A binder for this site has to cover a stretch of β-sheet where greasy side chains sit among charged groups and exposed backbone, and any polar group it buries gives up water and needs a partner in return. The target is a SnoaL-like domain-containing protein from an unclassified Chloroflexota bacterium, and the binder is an 87-residue helical miniprotein. All structures and binding effects here come from calculation rather than experiment.

Target sequence: MATIKSIITPQHVSEAYGALASGDLERIKQYWADDMVWQVPGHNPLSGWYYGRDEFLAFMGRVGQLSGNSFHMDSIAGQVIVTGEYSADLTRNRGNRSNEADKTMDIEVVHVLRWRDGKVIAGKGAIFGDGAAEYDQFWSRSPVVTPPSH

Starting binder: MEETLSKETAIRILKRFLKAANFPFEDEVLEKVEKMSDDELAELFQGLLRIILDVDDPEDFKEALAAFLMWVFEEFEERSREDEDDE

Modelled complex:
């Protein structure tokens, strides 16, 4: 059986994330397809499907807004796995809510990306174990506390 | 283009997949993965990453992962036998 060869390099994956971090739309367009699809897992107000680069970037903007720009990702192990048309990387995602500073997140995420012609066409930040509940709680609105009758 | 996979990183990621699926045979799976060649590991991971992207429902994910892992382990065993017996 033929060896499965990657169509992308680990450095190219890192450059795509660097483009997002820069906020430079022209750099972002080099790595993120116009018709890409992004999935946010879980059961929180951000969860769901984002169709197209514009919706994906709007999602990222909302993350910044809700976190007061405290949200950040750090590579765990510093490695990117590439195989065929896919890549995976492990990050530590941390932040706090802008209006609830004691509401914090510190979770591990596996980002999985699918590539075509040097650009991301699909992606997901997969969250596992106790981190999934923490992720949902972090983005959930604070419950409305109704004073007891009487 | 040659692929290079860190087995350590691959195992860390695989553990997350197995935990997400609540997979009952984690230790057995990891033992088999430790023995895989780089080419087998790359093939395994291409399938795993596709499942992660394509399957959203937790029950469907668990079922797809289990079926995929069983197929992969049987396929790699069969290839080993066929390499010795040309059929």
């Amino acid at each position: 059986m033929a060896t499965i060869k990657s169509i992308i390099t680990p450095q190219h994956v890192s450059e795509a994330y660097g483009a997002l971090a820069s906020g430079d739309l022209e750099r972002i367009k080099q790595y993120w397809a116009d018709d890409m699809v992004w999935q946010v897992p879980g059961h929180n107000p951000l969860s769901g499907w984002y169709y197209g680069r514009d919706e994906f970037l709007a999602f990222m903007g909302r993350v910044g807004q809700l976190s007061g720009n405290s949200f950040h990702m750090d590579s765990i192990a510093g490695q990117v796995i590439v195989t065929g048309e896919y890549s995976a990387d492990l990050t530590r995602n941390r932040g706090n809510r802008s209006n609830e500073a004691d509401k914090t997140m510190d979770i591990e995420v596996v980002h999985v990306l699918r590539w075509r012609d040097g650009k991301v066409i699909a992606g997901k930040g997969a969250i596992f174990g106790d981190g999934a509940a923490e992720y949902d709680q972090f983005w959930s609105r604070s419950p409305v506390v109704t004073p007891p009758s009487h | 283009m040659e692929e290079t996979l860190s087995k350590e990183t691959a195992i860390r990621i695989l553990k997350r997949f197995l935990k997400a699926a609540n997979f009952p045979f984690e230790d057995e799976v990891l033992e088999k993965v430790e023995k895989m060649s780089d080419d087998e590991l790359a093939e395994l991971f291409q399938g795993l990453l596709r499942i992660i992207l394509d399957v959203d429902d937790p029950e469907d994910f668990k079922e797809a992962l289990a079926a995929f892992l069983m197929w992969v382990f049987e396929e790699f065993e069969e290839r080993s036998r066929e390499d010795e017996d040309d059929e």

Each round is compared with the reference, the best design so far. Replaced residues always belong to the binder, and the residues they touch belong to the target.

Round one puts leucine in place of Glu3, a loop residue hydrogen-bonded to the Gly84 backbone, and serine in place of Leu53, which lies in helix 3 against Tyr86, Val112, Arg114, Gly123 and Lys124. The variant is a far poorer predicted binder. Leu3 only grazes the target and Ser53 retains just Tyr86, so the lost packing and the lost hydrogen bond may both matter.

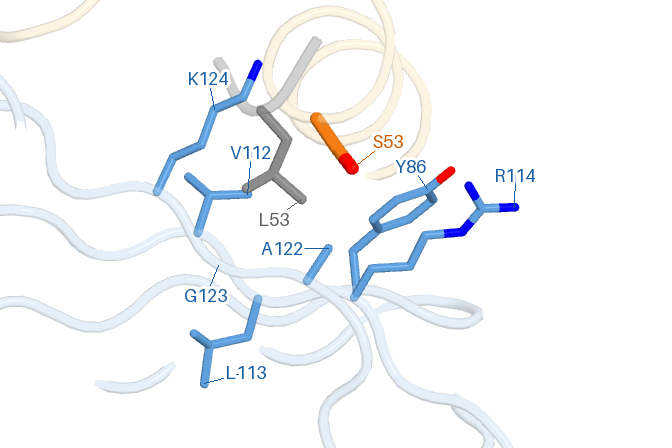
Serine in place of Leu53 near the target's Tyr86, Val112 and Arg114, with the old side chain gray, the new one orange and target residues blue. The close-ups each come from a single predicted structure, whose polar contacts are dashed; the text goes by what most predictions agree on, which may be fewer bonds.

Round two tries tryptophan in place of Ala10, which brushes Ile81, and proline in place of Ala20, which rests on Phe128, both in helix 1. The pair is predicted to be neutral. Pro20 keeps Phe128, and Trp10 reaches Ile81 while the binder's Leu5 loses it, perhaps an even trade.

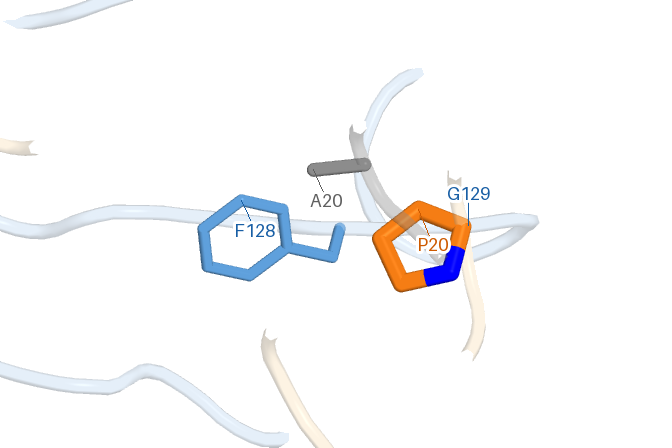
Proline in place of Ala20, beside the target's Phe128 and Gly129.

Round three has glutamate in place of Leu49, a helix 3 residue seated on Tyr86, Ser87, Ala88 and Val112. By the model, this design is much less likely to bind. No reliable bound arrangement emerges, probably because burying a carboxylate on this largely nonpolar patch is costly.

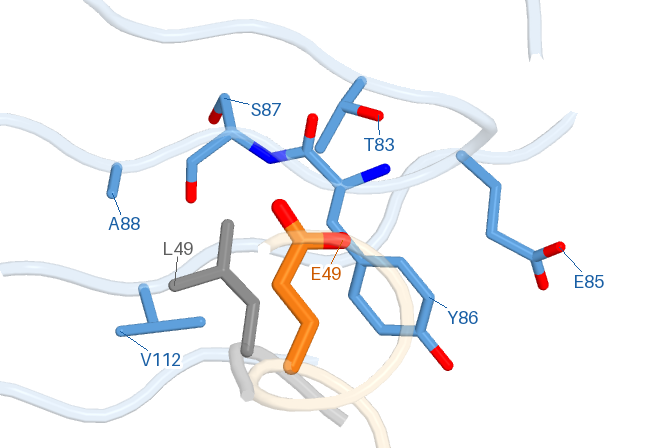
Glutamate in place of Leu49, overlaid on the earlier design's pose near the target's Tyr86, Ala88 and Val112.

In round four, lysine goes in place of Arg12 and leucine in place of Arg16. Both helix 1 arginines form salt bridges to Glu108, and Arg16 also leans on Leu90. Predicted binding is essentially unchanged. The new side chains make only glancing contacts, suggesting that these salt bridges contribute little overall.

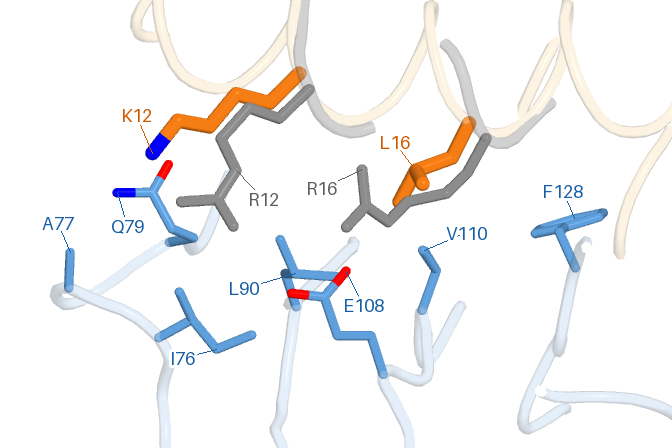
Lysine in place of Arg12 and leucine in place of Arg16, near the target's Gln79, Leu90 and Glu108.

Round five puts phenylalanine alone in place of Arg16, the neighbor of Leu90 and Glu108. This is predicted to boost binding, and the variant becomes the reference. The ring lies on Glu108, Val109 and Val110, where a broad nonpolar face apparently earns more than the salt bridge does.

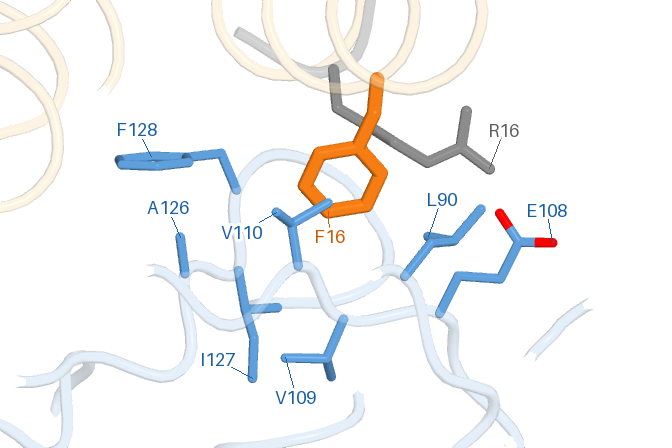
Phenylalanine in place of Arg16, by the target's Glu108, Val109 and Val110.

Round six combines glutamine in place of Arg12 (on Leu90 and Glu108), tyrosine in place of Phe16 (on Glu108 through Val110) and isoleucine in place of Phe45 (helix 3, on Ile81). The result is a poorer predicted binder. Tyr16 hydrogen-bonds to target backbone, but Gln12 loses the salt bridge, Ile45 shifts to Thr83, and the binder's Asp56 loses its pairing with Lys124. The cost cannot be assigned to one replacement.

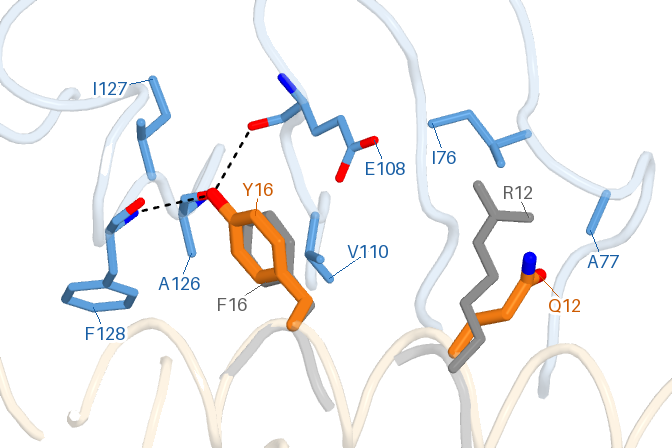
Tyrosine in place of Phe16 and glutamine in place of Arg12, with the target's Ala77, Glu108, Val110 and Phe128.

Round seven takes aspartate in place of Phe16 and tryptophan in place of Phe45, whose rings cover Glu108 through Val110 and Ile81, respectively. Together they are predicted to be strongly deleterious. Trp45 keeps Ile81, whereas Asp16 brings negative charge close to Glu108, and other helix 1 contacts fall away. Repulsion is a plausible cause.

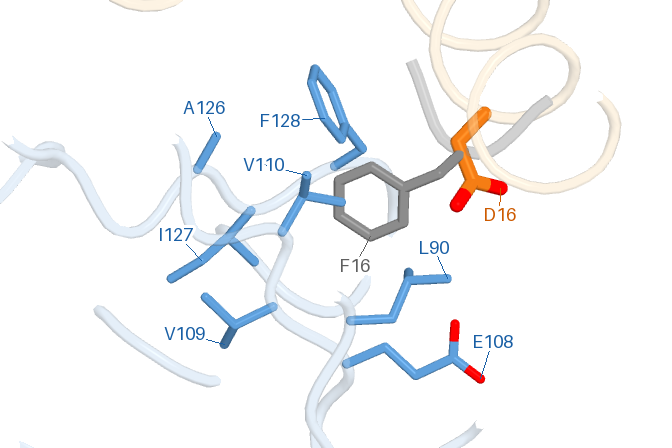
Aspartate in place of Phe16, near the target's Glu108, Val110 and Phe128.

Round eight brings phenylalanine in place of Ala10, at the fringe of Ile81, and glutamate in place of Arg50, on Tyr86 in helix 3. The model makes this variant less likely to bind. Both positions touch what they did before, and the binder's Gln46 moves from Thr83 to Tyr86, which offers no clear explanation.

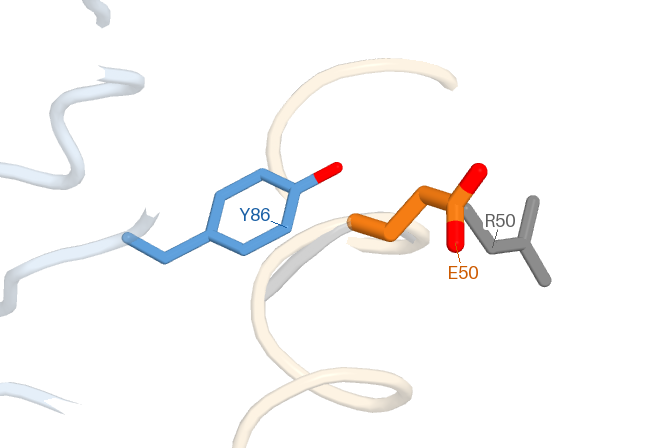
Glutamate in place of Arg50, beside the target's Tyr86.

Round nine uses alanine in place of Thr9, which meets Gln79, Val80 and Ile81 from helix 1, and valine in place of Ile52, which touches Val112 and makes a backbone hydrogen bond to Lys124. The pair is predicted to be beneficial, and both enter the reference. Ala9 touches only Gln79, while Val52 preserves the old interactions. Smaller side chains may let the helices settle, though the contacts do not show why.

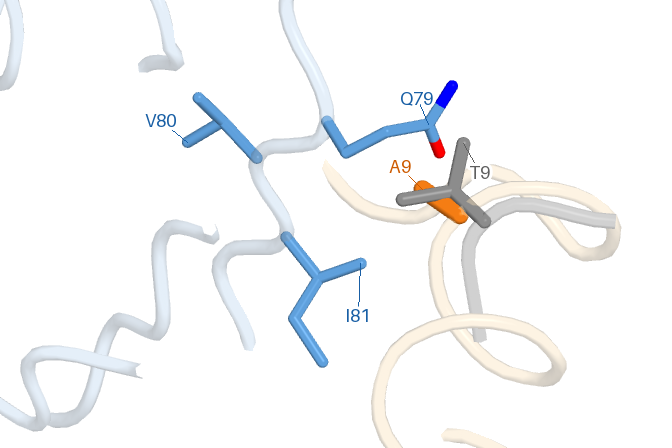
Alanine in place of Thr9, next to the target's Gln79, Val80 and Ile81.

Round ten pairs glutamate in place of Leu49, still on Tyr86 through Ala88 and Val112, with isoleucine in place of Val52, on Val112 and Lys124. This is predicted to diminish binding sharply. Ile52 keeps the same partners. Glu49 hydrogen-bonds to Thr83, but the binder's Ala42 and Gln46 lose their bonds to it. As in round three, buried charge is the likely problem.

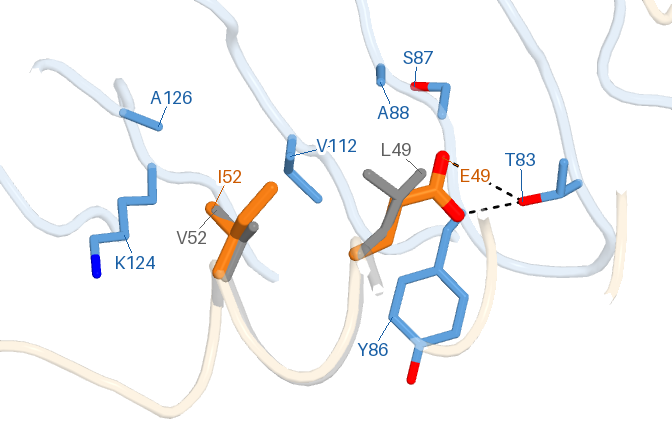
Glutamate in place of Leu49 and isoleucine in place of Val52, with the target's Thr83, Tyr86, Val112 and Lys124.

Round eleven sets leucine in place of Phe16, aspartate in place of Phe17 and isoleucine in place of Leu49. The rings share Val110 and Ala126, and Leu49 occupies its patch around Ala88. The design is far less likely to bind, by the model, and has no trustworthy docked position. Charge on the nonpolar face of helix 1 is a natural suspect, although nothing isolates it.

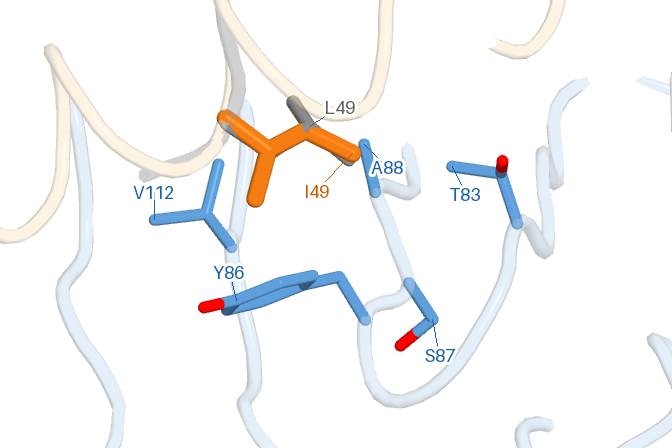
Isoleucine in place of Leu49, shown with the target's Tyr86, Ala88 and Val112.

Round twelve introduces isoleucine in place of Gln46 (helix 3, hydrogen-bonded to Thr83), valine in place of Arg50 (on Tyr86) and glutamine in place of Asp56 (a loop residue hydrogen-bonded to Gln39). The set is predicted to be neutral. Ile46 still touches Thr83, Val50 keeps Tyr86, and Gln56 keeps Gln39 while adding Trp49. The hydrogen bond from position 46 seems dispensable.

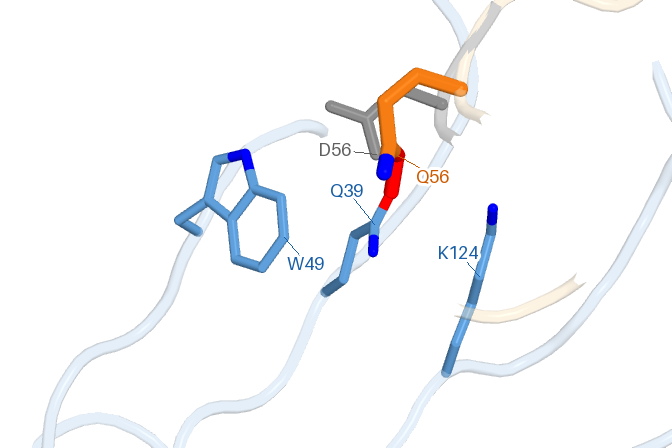
Glutamine in place of Asp56, near the target's Gln39, Trp49 and Lys124.

Round thirteen has phenylalanine in place of Ala42, whose backbone bonds to Thr83, isoleucine in place of Arg50, on Tyr86, and glutamine in place of Phe61, on Phe128 from helix 4. This is a much poorer predicted binder. Ile50 and Gln61 keep their partners, but Phe42 loses the backbone bond and merely skims Val82 and Thr83. Crowding at 42 or the missing ring at 61 could be responsible.

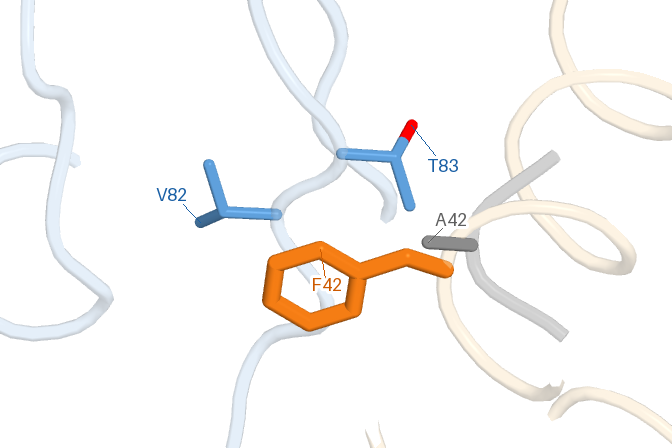
Phenylalanine in place of Ala42, by the target's Val82 and Thr83.

Round fourteen tests lysine in place of Thr4, a loop residue paired backbone to backbone with Val82. The predicted effect is negligible. Lys4 holds no lasting contact, so that pairing appears to matter little.

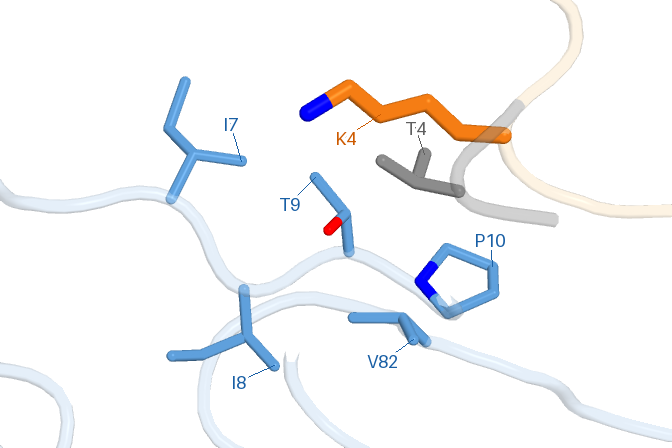
Lysine in place of Thr4, near the target's Ile8, Thr9 and Val82.

Round fifteen places serine in place of Met1, which has no regular partner, methionine in place of Leu5, on Ile81, and tyrosine in place of Gln46, on Thr83. The variant is a better predicted binder, and all three join the reference. Ser1 stays free and Met5 adds Thr83. Tyr46 spreads over Ile4 and Thr83 through Tyr86 and hydrogen-bonds to Glu85. Its wider coverage is an appealing explanation, but the three are only tested together.

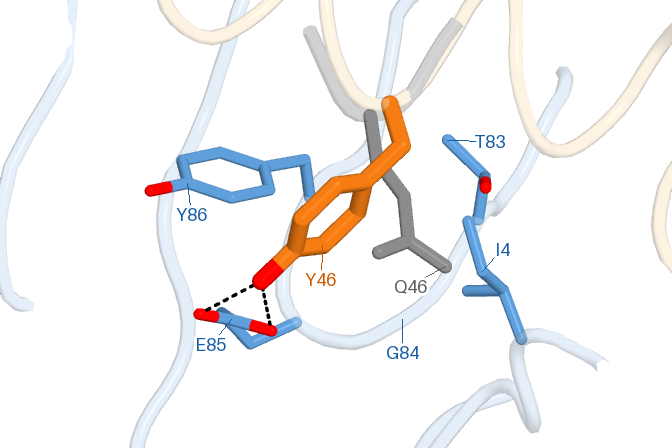
Tyrosine in place of Gln46, with the target's Ile4, Thr83, Glu85 and Tyr86.

Round sixteen tries glycine in place of Arg12 (on Gln79, Leu90 and Glu108), phenylalanine in place of Ile13 (on Ile81, Ala88 and Val110) and tyrosine in place of Phe16 (on Glu108 through Val110 and Ala126). The combination is predicted to diminish binding. Gly12 loses contact, Phe13 extends to Asp89 and Leu90, and both Tyr16 and the binder's Phe17 miss Ala126. Glycine may weaken the helix, or the larger side chains may shift it.

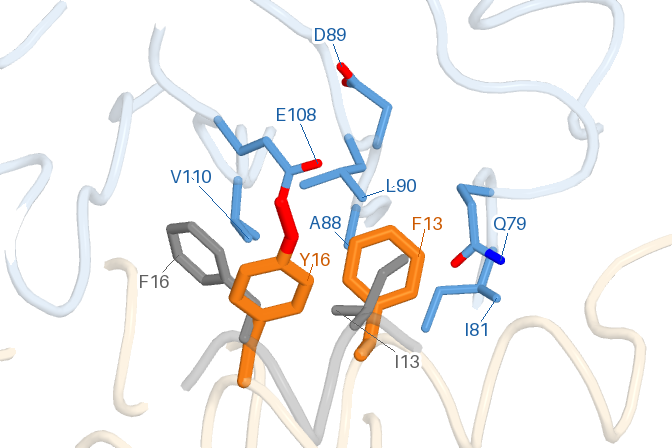
Tyrosine in place of Phe16 and phenylalanine in place of Ile13, near the target's Ile81, Leu90, Glu108 and Val110.

The best design is the one from round fifteen, carrying Ser1, Met5, Ala9, Phe16, Tyr46 and Val52. It has a confidently modelled interface and is a far better predicted binder than the start.

Its sequence: SEETMSKEAAIRILKFFLKAANFPFEDEVLEKVEKMSDDELAELFYGLLRIVLDVDDPEDFKEALAAFLMWVFEEFEERSREDEDDE

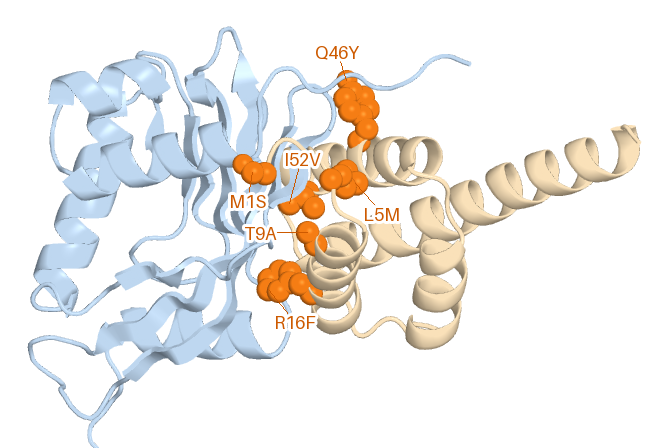
The whole final complex, with the target pale blue, the binder pale orange and side chains that differ from the start as orange spheres.

For this target, the predictions favor nonpolar coverage of the sheet by binder helices 1 and 3. Helix 1 does best with phenylalanine at 16, flanked by Ile13 and Phe17 around the target's Val110. Helix 3 wants leucine at 49 and probably at 53, over the target's Tyr86 and Val112. With less certainty, the predictions also favor alanine at 9 and 42, valine at 52, methionine at 5 and a tyrosine at 46 that reaches the target's Glu85. Binder positions 4, 20 and 56 look more forgiving.

The clearest thing to avoid is negative charge at binder position 49. Acids at 16, 17 and 50, tyrosine at 16 and bulk at 42 are also suspect, though each appears only alongside other replacements. Individual salt bridges and hydrogen bonds seem to count for less in these predictions than well-fitted hydrophobic side chains.